Researcher: The target is a DUF397 domain-containing protein from Streptomyces.

Target sequence: MSTKRRLRKLVVDETAVYRWSVSHRHSTEGPCAEVLTLGRDGTTTRLVFLGGQGRFVPDGWLHSGCVAIGEASLNLHEPGVVRAFVDEAARRGLLGGPAEVDGWELFPAVAAARARDA

Starting nanobody, numbered sequentially along the chain: QVQLQESGGGLVQAGSSLRLACAATGSVFSIFIMGWYRQAPGKQRGMVAIIASPRNIDYADSVKGRFTISRDNAKNTVYLQMNSLKPEDTATYYCHALDPKYGPDYYYFYHYWGQGTQVTVSS

Predicted complex (target, then binder):
């Protein structure tokens, strides 16, 4: 089954266009992770969702992009979800900063924003 | 479509044990997460326990150490072993499944709920 690993565009405004993709970081010895990669102007930020401790990510190729805590779940392949992560990361000054960011730190704010817009 | 059927509820005295089961039928191959939620009259439904795999389980604080969730993928069934039951555990217990199905552009998240099974714990 094909995964959504090709770069896609997210147009925020005239000067803010991001390229993004979702990938799976497999581990045989520890928890797996889902990674949302955001790229702009040669700079890459990876939002890493490491599984474990009540933080649910896929164990393999099935369910790519699905991340969950409790009843809250987000689909990292959904463009509206990606936009919410970009907005939250920008608000926190994380874009253009560290190459890898703990995506779970942003998850509650993104989940709340998606619930308000639903 | 996925259908969920709960069983194992009942009326018991405080300190007793019960074992709930939830069988999933239909297109069950892609179910990611299963879990138990409960709702007492006049309260919001709350998470009790959820499981993706034996290494990926979460519990509400109020049930840690007393309740154990497990999943039998061969039978597509999730179990909740409830020990040391308290009157505060009285509720309708609902089975839930999160089932991401791949669509044309991305996964669509489907949530399935059972009809519930009553657990009543008398003092």
């Amino acid at each position: 089954m094909s995964t959504k690993r090709r770069l896609r565009k997210l147009v925020v405004d005239e000067t803010a266009v991001y390229r993004w993709s979702v990938s799976h970081r497999h581990s045989t010895e520890g928890p797996c992770a889902e990674v949302l990669t955001l790229g702009r102007d040669g700079t890459t930020t990876r939002l890493v969702f490491l599984g474990g401790q009540g933080r649910f990510v896929p164990d393999g190729w099935l369910h790519s992009g699905c991340v969950a805590i409790g009843e809250a779940s987000l689909n990292l392949h959904e463009p509206g979800v990606v936009r919410a992560f970009v907005d939250e990361a920008a608000r926190r000054g994380l874009l253009g900063g560290p190459a890898e960011v703990d995506g779970w730190e942003l998850f509650p704010a993104v989940a709340a924003a998606r619930a308000r817009d639903a | 479509q996925v259908q969920l059927q709960e069983s194992g509820g009942g009326l018991v005295q405080a300190g007793s044990s019960l074992r709930l089961a939830c069988a999933a039928t239909g297109s069950v191959f892609s179910i990611f997460i299963m879990g138990w939620y409960r709702q007492a009259p006049g309260k919001q439904r709350g998470m009790v326990a959820i499981i993706a795999s034996p290494r990926n389980i979460d519990y509400a604080d109020s049930v840690k150490g007393r309740f154990t969730i497990s999943r039998d993928n061969a039978k597509n069934t999730v179990y909740l072993q409830m020990n040391s039951l308290k009157p505060e555990d009285t509720a309708t217990y609902y089975c839930h499944a999160l089932d991401p199905k791949y669509g044309p552009d991305y996964y669509y998240f489907y949530h399935y709920w059972g009809q519930g099974t009553q657990v009543t714990v008398s003092s």

All structures and outcomes here are computational predictions, not assay results.

What happens when the nanobody takes N56I and D58Y together?

Modeller: That variant ranks far worse than the starting design, which stays as the working design. In the binder's CDR2, Asn56 and Asp58 both rest against the target's Phe56, and Asp58 also meets its Gly54. With isoleucine and tyrosine there, no reliable binding arrangement emerges. Larger, more hydrophobic side chains might seem to suit a phenylalanine, but this pair may not fit around it.

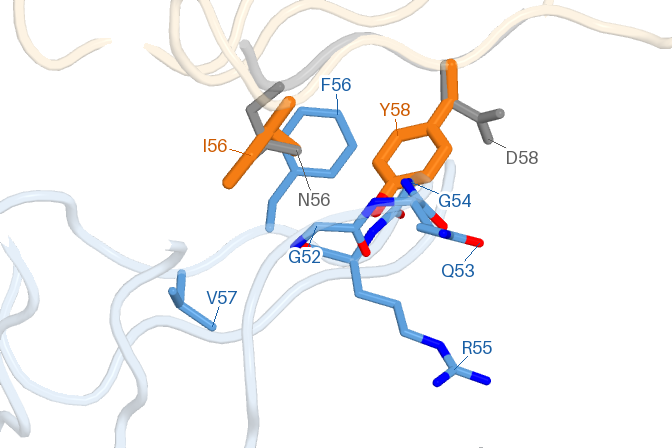
N56I and D58Y near target Gly54 and Phe56, with the variant laid onto the earlier pose, old side chains gray, new ones orange and target residues blue. Dashes in these pictures mark polar contacts in a single prediction; the text goes by what most predictions agree on, which may be fewer bonds.

Researcher: What about P100S with Y106I, in CDR3?

Modeller: This pair ranks better and becomes the working design. Ser100 gives up proline's packing on the target's His63 and Cys66. Ile106 only grazes target Asn75 and His77, whereas the tyrosine lies against His77, Glu78 and Pro79. The gains come elsewhere: the binder's Tyr37 hydrogen-bonds to the backbone of target Gly70 and Glu71, and its His111 to target Ser73. Losing a rigid proline or a bulky ring may let the binder settle differently, but neither change can be credited alone.

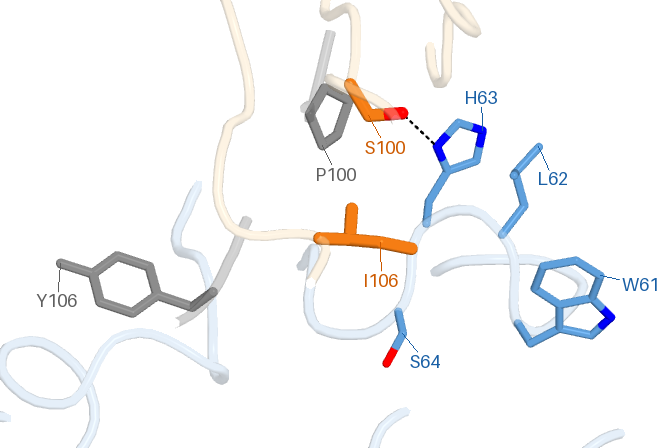
P100S and Y106I, with the old binder laid onto the new pose and target Trp61, Leu62, His63 and Ser64 drawn.

Researcher: How does D58A fare by itself?

Modeller: It ranks far lower than the working design. Alanine still touches the target's Phe56 but no longer reaches Gly54, and a new hydrogen bond from the binder's Tyr107 to the backbone of target Leu62 does not compensate. Aspartate's reach or polarity probably suits this loop, though the small contact loss hardly explains so large a drop.

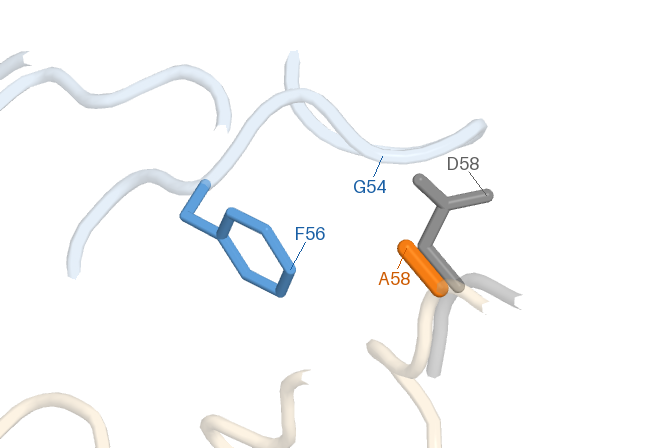
D58A beside target Gly54 and Phe56.

Researcher: And I31N combined with F109W?

Modeller: The combination is predicted to be very damaging. The binder's Ile31, in CDR1, has no stable contact with the target, while Phe109 in CDR3 sits against target Cys66 and Asn75. The variant cannot be placed with any certainty. Tryptophan may fit that surface poorly, or asparagine may unsettle CDR1.

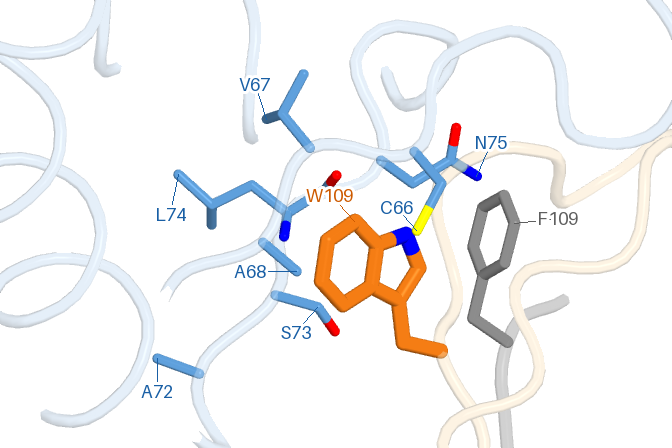
F109W near target Cys66, Ser73 and Asn75, with the variant laid onto the earlier pose.

Researcher: Suppose position 109 takes F109L, alongside S30L.

Modeller: That underperforms badly in silico. Leu109 keeps phenylalanine's contacts with target Cys66 and Asn75, and Leu30 in CDR1 adds packing on target Leu62 where serine has no lasting partner. These contacts don't account for the result. Both variants that replace Phe109 fall sharply, hinting that its flat ring is the preferred shape, but each carries a second change.

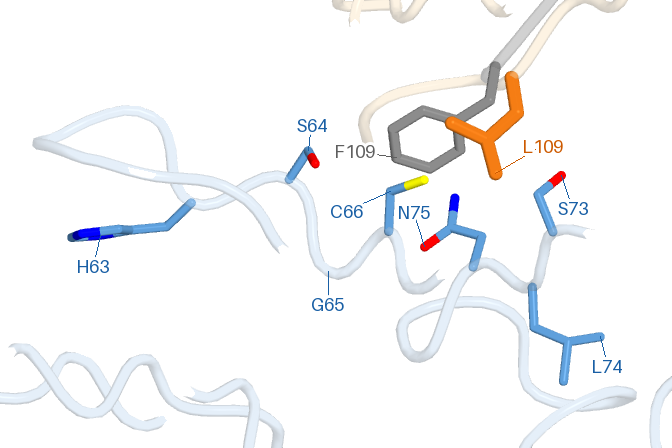
F109L beside target His63, Cys66 and Asn75.

Researcher: What does D58A do when paired with P104G?

Modeller: The variant ranks far worse. The binder's Asp58 normally meets target Gly54 and Phe56, while Pro104 in CDR3 makes no persistent contact, and after the changes the complex has no dependable arrangement. Glycine could loosen CDR3, but D58A is already costly alone, so the drop says little about Pro104.

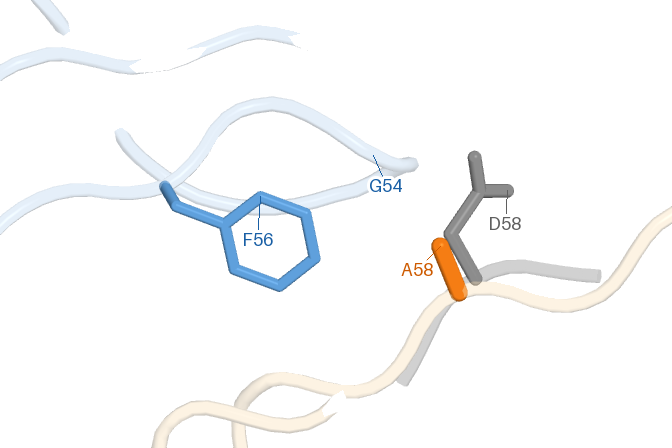
D58A with target Gly54 and Phe56.

Researcher: And N56I on its own?

Modeller: It is predicted to diminish binding greatly. The binder's Asn56 lies against the target's Phe56, and isoleucine there is enough to leave the binder's placement unresolved. A branched side chain with no hydrogen-bonding group seems ill suited to this spot. It also means the earlier pairing tells us little about D58Y.

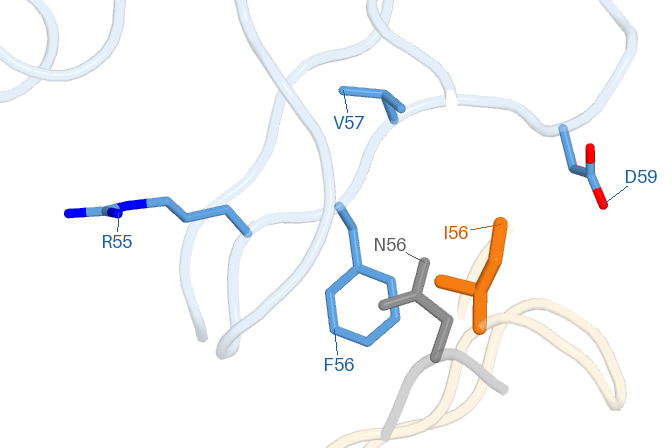
N56I near target Arg55, Phe56, Val57 and Asp59.

Researcher: How about I33F with H111N?

Modeller: Together they rank far lower. The binder's Ile33, in CDR1, packs against target Phe56, and His111 in CDR3 hydrogen-bonds to target Ser73. No convincing complex forms with the replacements. An aromatic ring could crowd the target's phenylalanine, and the shorter asparagine might miss the serine, so either could be responsible.

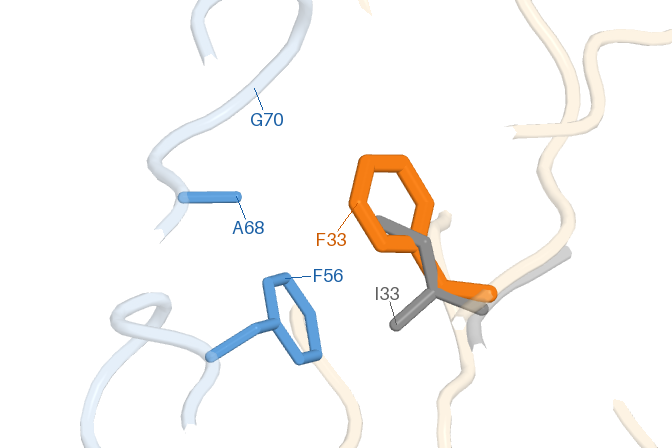
I33F among target Phe56, Ala68 and Gly70.

Researcher: What if it is I33Y, together with L98A?

Modeller: In silico, this underperforms the working design by a wide margin. Besides replacing Ile33 next to target Phe56, it trims the binder's Leu98, a CDR3 residue that brushes target Cys66, Ala68 and Ser73. Again the binder finds no clear position. Both aromatic replacements at 33 are consistent with limited room there, although neither is isolated and alanine at 98 may leave a gap.

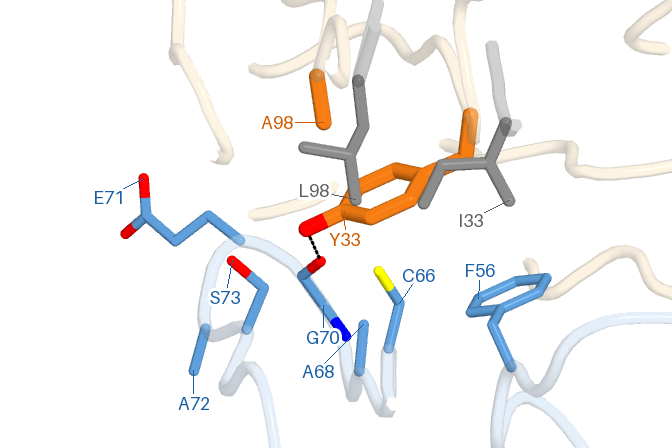
I33Y and L98A near target Phe56, Cys66, Ala68 and Ser73.

Researcher: What is the effect of A52E in CDR2?

Modeller: It is predicted to be advantageous, and the working design now includes it. Alanine touches only the target's Phe56. Glutamate keeps that contact, extends to Pro58 and Asp59, and hydrogen-bonds to the Asp59 backbone. Its neighbours join in: the binder's Ser53 hydrogen-bonds to Asp59, and its Arg55 forms a salt bridge with Asp59 and a hydrogen bond to the backbone of target Gly30. Putting one acid near another is normally unfavorable, but the longer reach and this polar network appear to outweigh the repulsion.

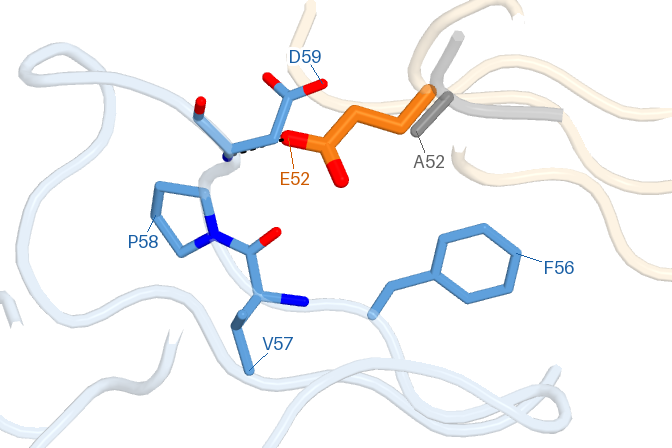
A52E alongside target Phe56, Val57, Pro58 and Asp59.

Researcher: And H111L?

Modeller: It ranks far worse. The binder's histidine hydrogen-bonds to target Ser73, while leucine's side chain cannot and finds no regular contact in exchange. With only one change involved, this suggests that the polar link to that target strand matters.

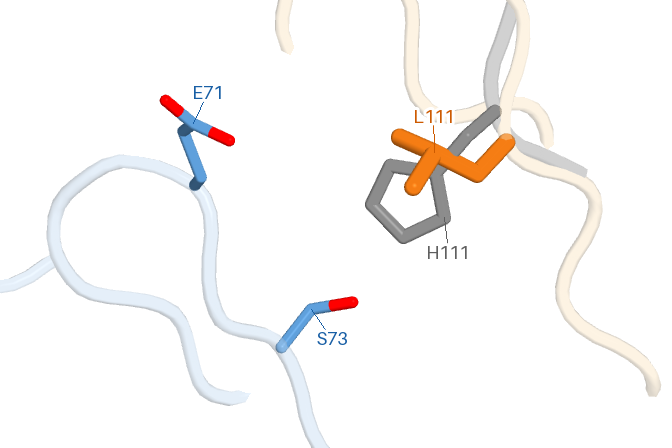
H111L near target Glu71 and Ser73.

Researcher: How does F32I behave in combination with H111L?

Modeller: The prediction is that binding diminishes sharply. The binder's Phe32, in CDR1, spans target Phe56, Val57, Pro58, His63 and Cys66. With that ring replaced and the His111 bond to target Ser73 removed, no trustworthy arrangement remains. Isoleucine probably covers less of the patch, but H111L alone could explain the drop.

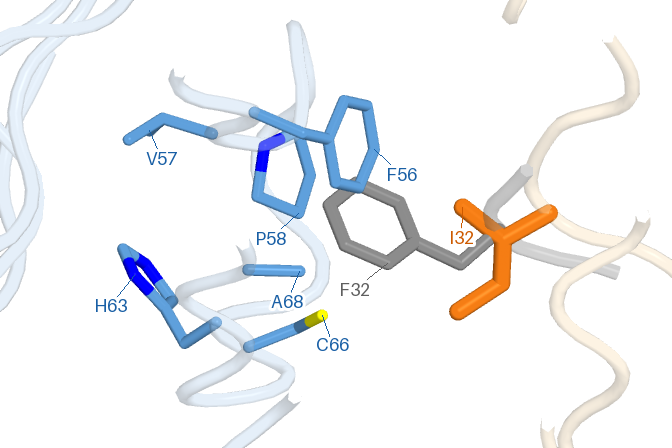
F32I facing target Phe56, Val57, Pro58, His63 and Cys66.

Researcher: What comes of S30I with Y102L?

Modeller: This variant outperforms the working design in silico and takes its place. The binder's Ser30 hydrogen-bonds to target His63 at this stage. Ile30 keeps a bond to it through the backbone and adds hydrophobic packing on target Leu62. In CDR3, Tyr102 only skims target Ser64 and His77, and Leu102 has no consistent contact. The binder's Asn56 gains a hydrogen bond to target Asp59, its Phe109 shifts toward target His63 and away from Ser73 and Leu74, and its Tyr107 leaves target His77.

Covering Leu62 may help, but Leu30 also reaches it in a variant that ranks far lower, so the credit stays with the pair.

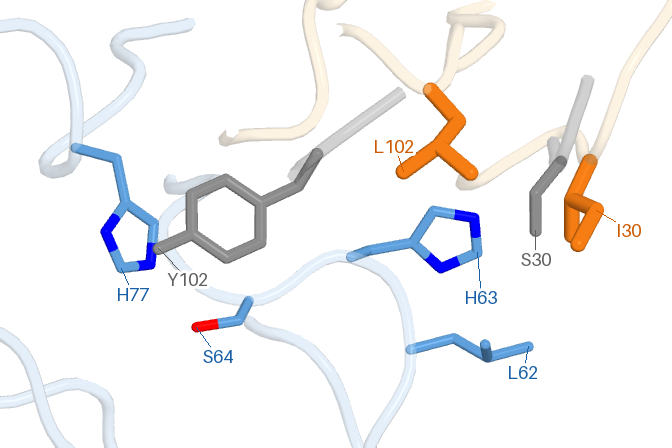
S30I and Y102L with target Leu62, His63, Ser64 and His77.

Researcher: What about F32M plus E52A?

Modeller: That is predicted to be highly damaging. Met32 keeps target Phe56 and Cys66 and picks up Leu62, but loses Val57, Pro58 and His63. Ala52 removes the like-charge approach to target Asp59, yet also gives up the packing on Pro58 and Asp59 and the backbone hydrogen bond. The binder's Ile30 loses its bond to target His63, and its Tyr37 and Ile50 lose their contacts with target Gly70. Some new CDR3 packing on target Ser64 and Glu78 does not make up for it. Both changes plausibly weaken the hold on the loop around target Pro58.

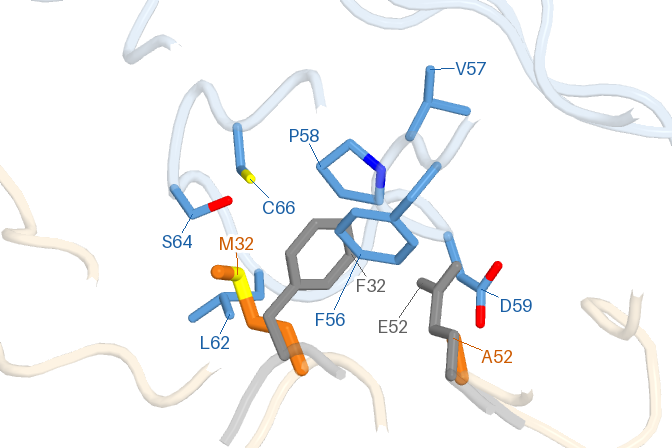
F32M and E52A near target Phe56, Pro58, Asp59, Leu62 and Cys66.

Researcher: And H111L on the current working design?

Modeller: Here too it ranks far lower. Leucine loses the hydrogen bond to target Ser73 and only just reaches Glu71. The binder's Asn56 trades its bond to target Asp59 for packing on Phe56, and its Ile50 slips off target Gly70. Seeing this drop in two backgrounds strengthens the case for histidine.

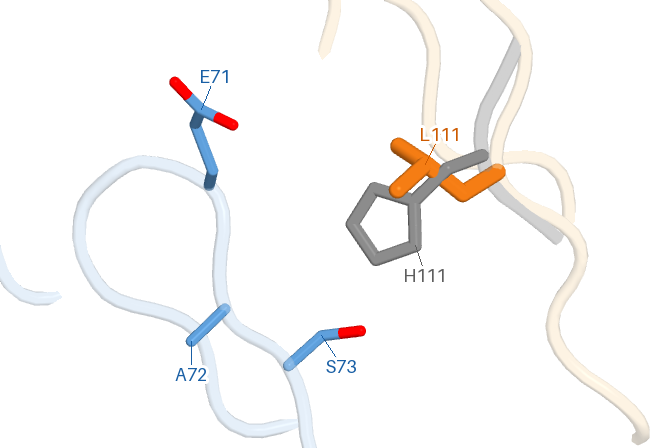
H111L beside target Glu71, Ala72 and Ser73.

Researcher: Which design comes out best overall?

Modeller: The one carrying S30I, A52E, P100S, Y102L and Y106I. It ranks far better than the start, and its predicted interface is well defined.

Final sequence: QVQLQESGGGLVQAGSSLRLACAATGSVFIIFIMGWYRQAPGKQRGMVAIIESPRNIDYADSVKGRFTISRDNAKNTVYLQMNSLKPEDTATYYCHALDSKLGPDIYYFYHYWGQGTQVTVSS

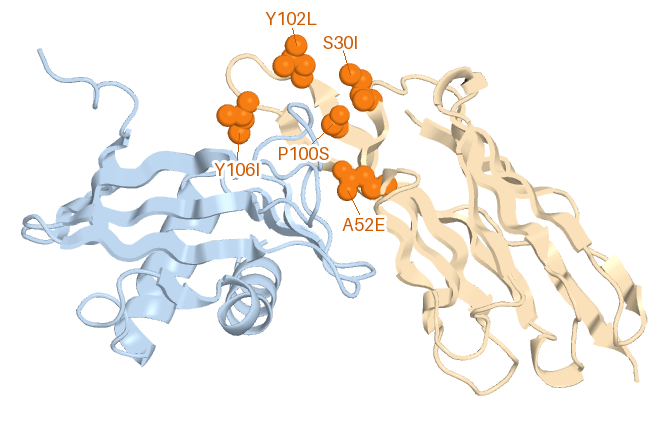
The final complex, with the target pale blue, the binder pale orange and side chains that differ from the start as orange spheres.

Researcher: So what does this target want from a binder?

Modeller: The predictions favor close packing around the target's Phe56, supplied by the binder's Phe32, Ile33, Ile50, Glu52 and Asp58. Beside it, they favor polar side chains, with Glu52, Ser53 and Asn56 all hydrogen-bonding to target Asp59. The target's Leu62, His63 and Cys66 are covered by the binder's hydrophobic Ile30, Phe32 and Phe109, with Ser100 now bonding to His63. Further along, target Glu71 pairs with framework Tyr37 and Arg45, Ser73 with His111, and Asn75 with the backbone of Tyr107.

The clearest things to avoid in the binder are isoleucine at 56, alanine at 58 and leucine at 111, each a polar residue turned nonpolar and each predicted to be very damaging alone. Aromatics at 33 and replacements for Phe32 or Phe109 also look unfavorable, though that evidence comes only from paired changes.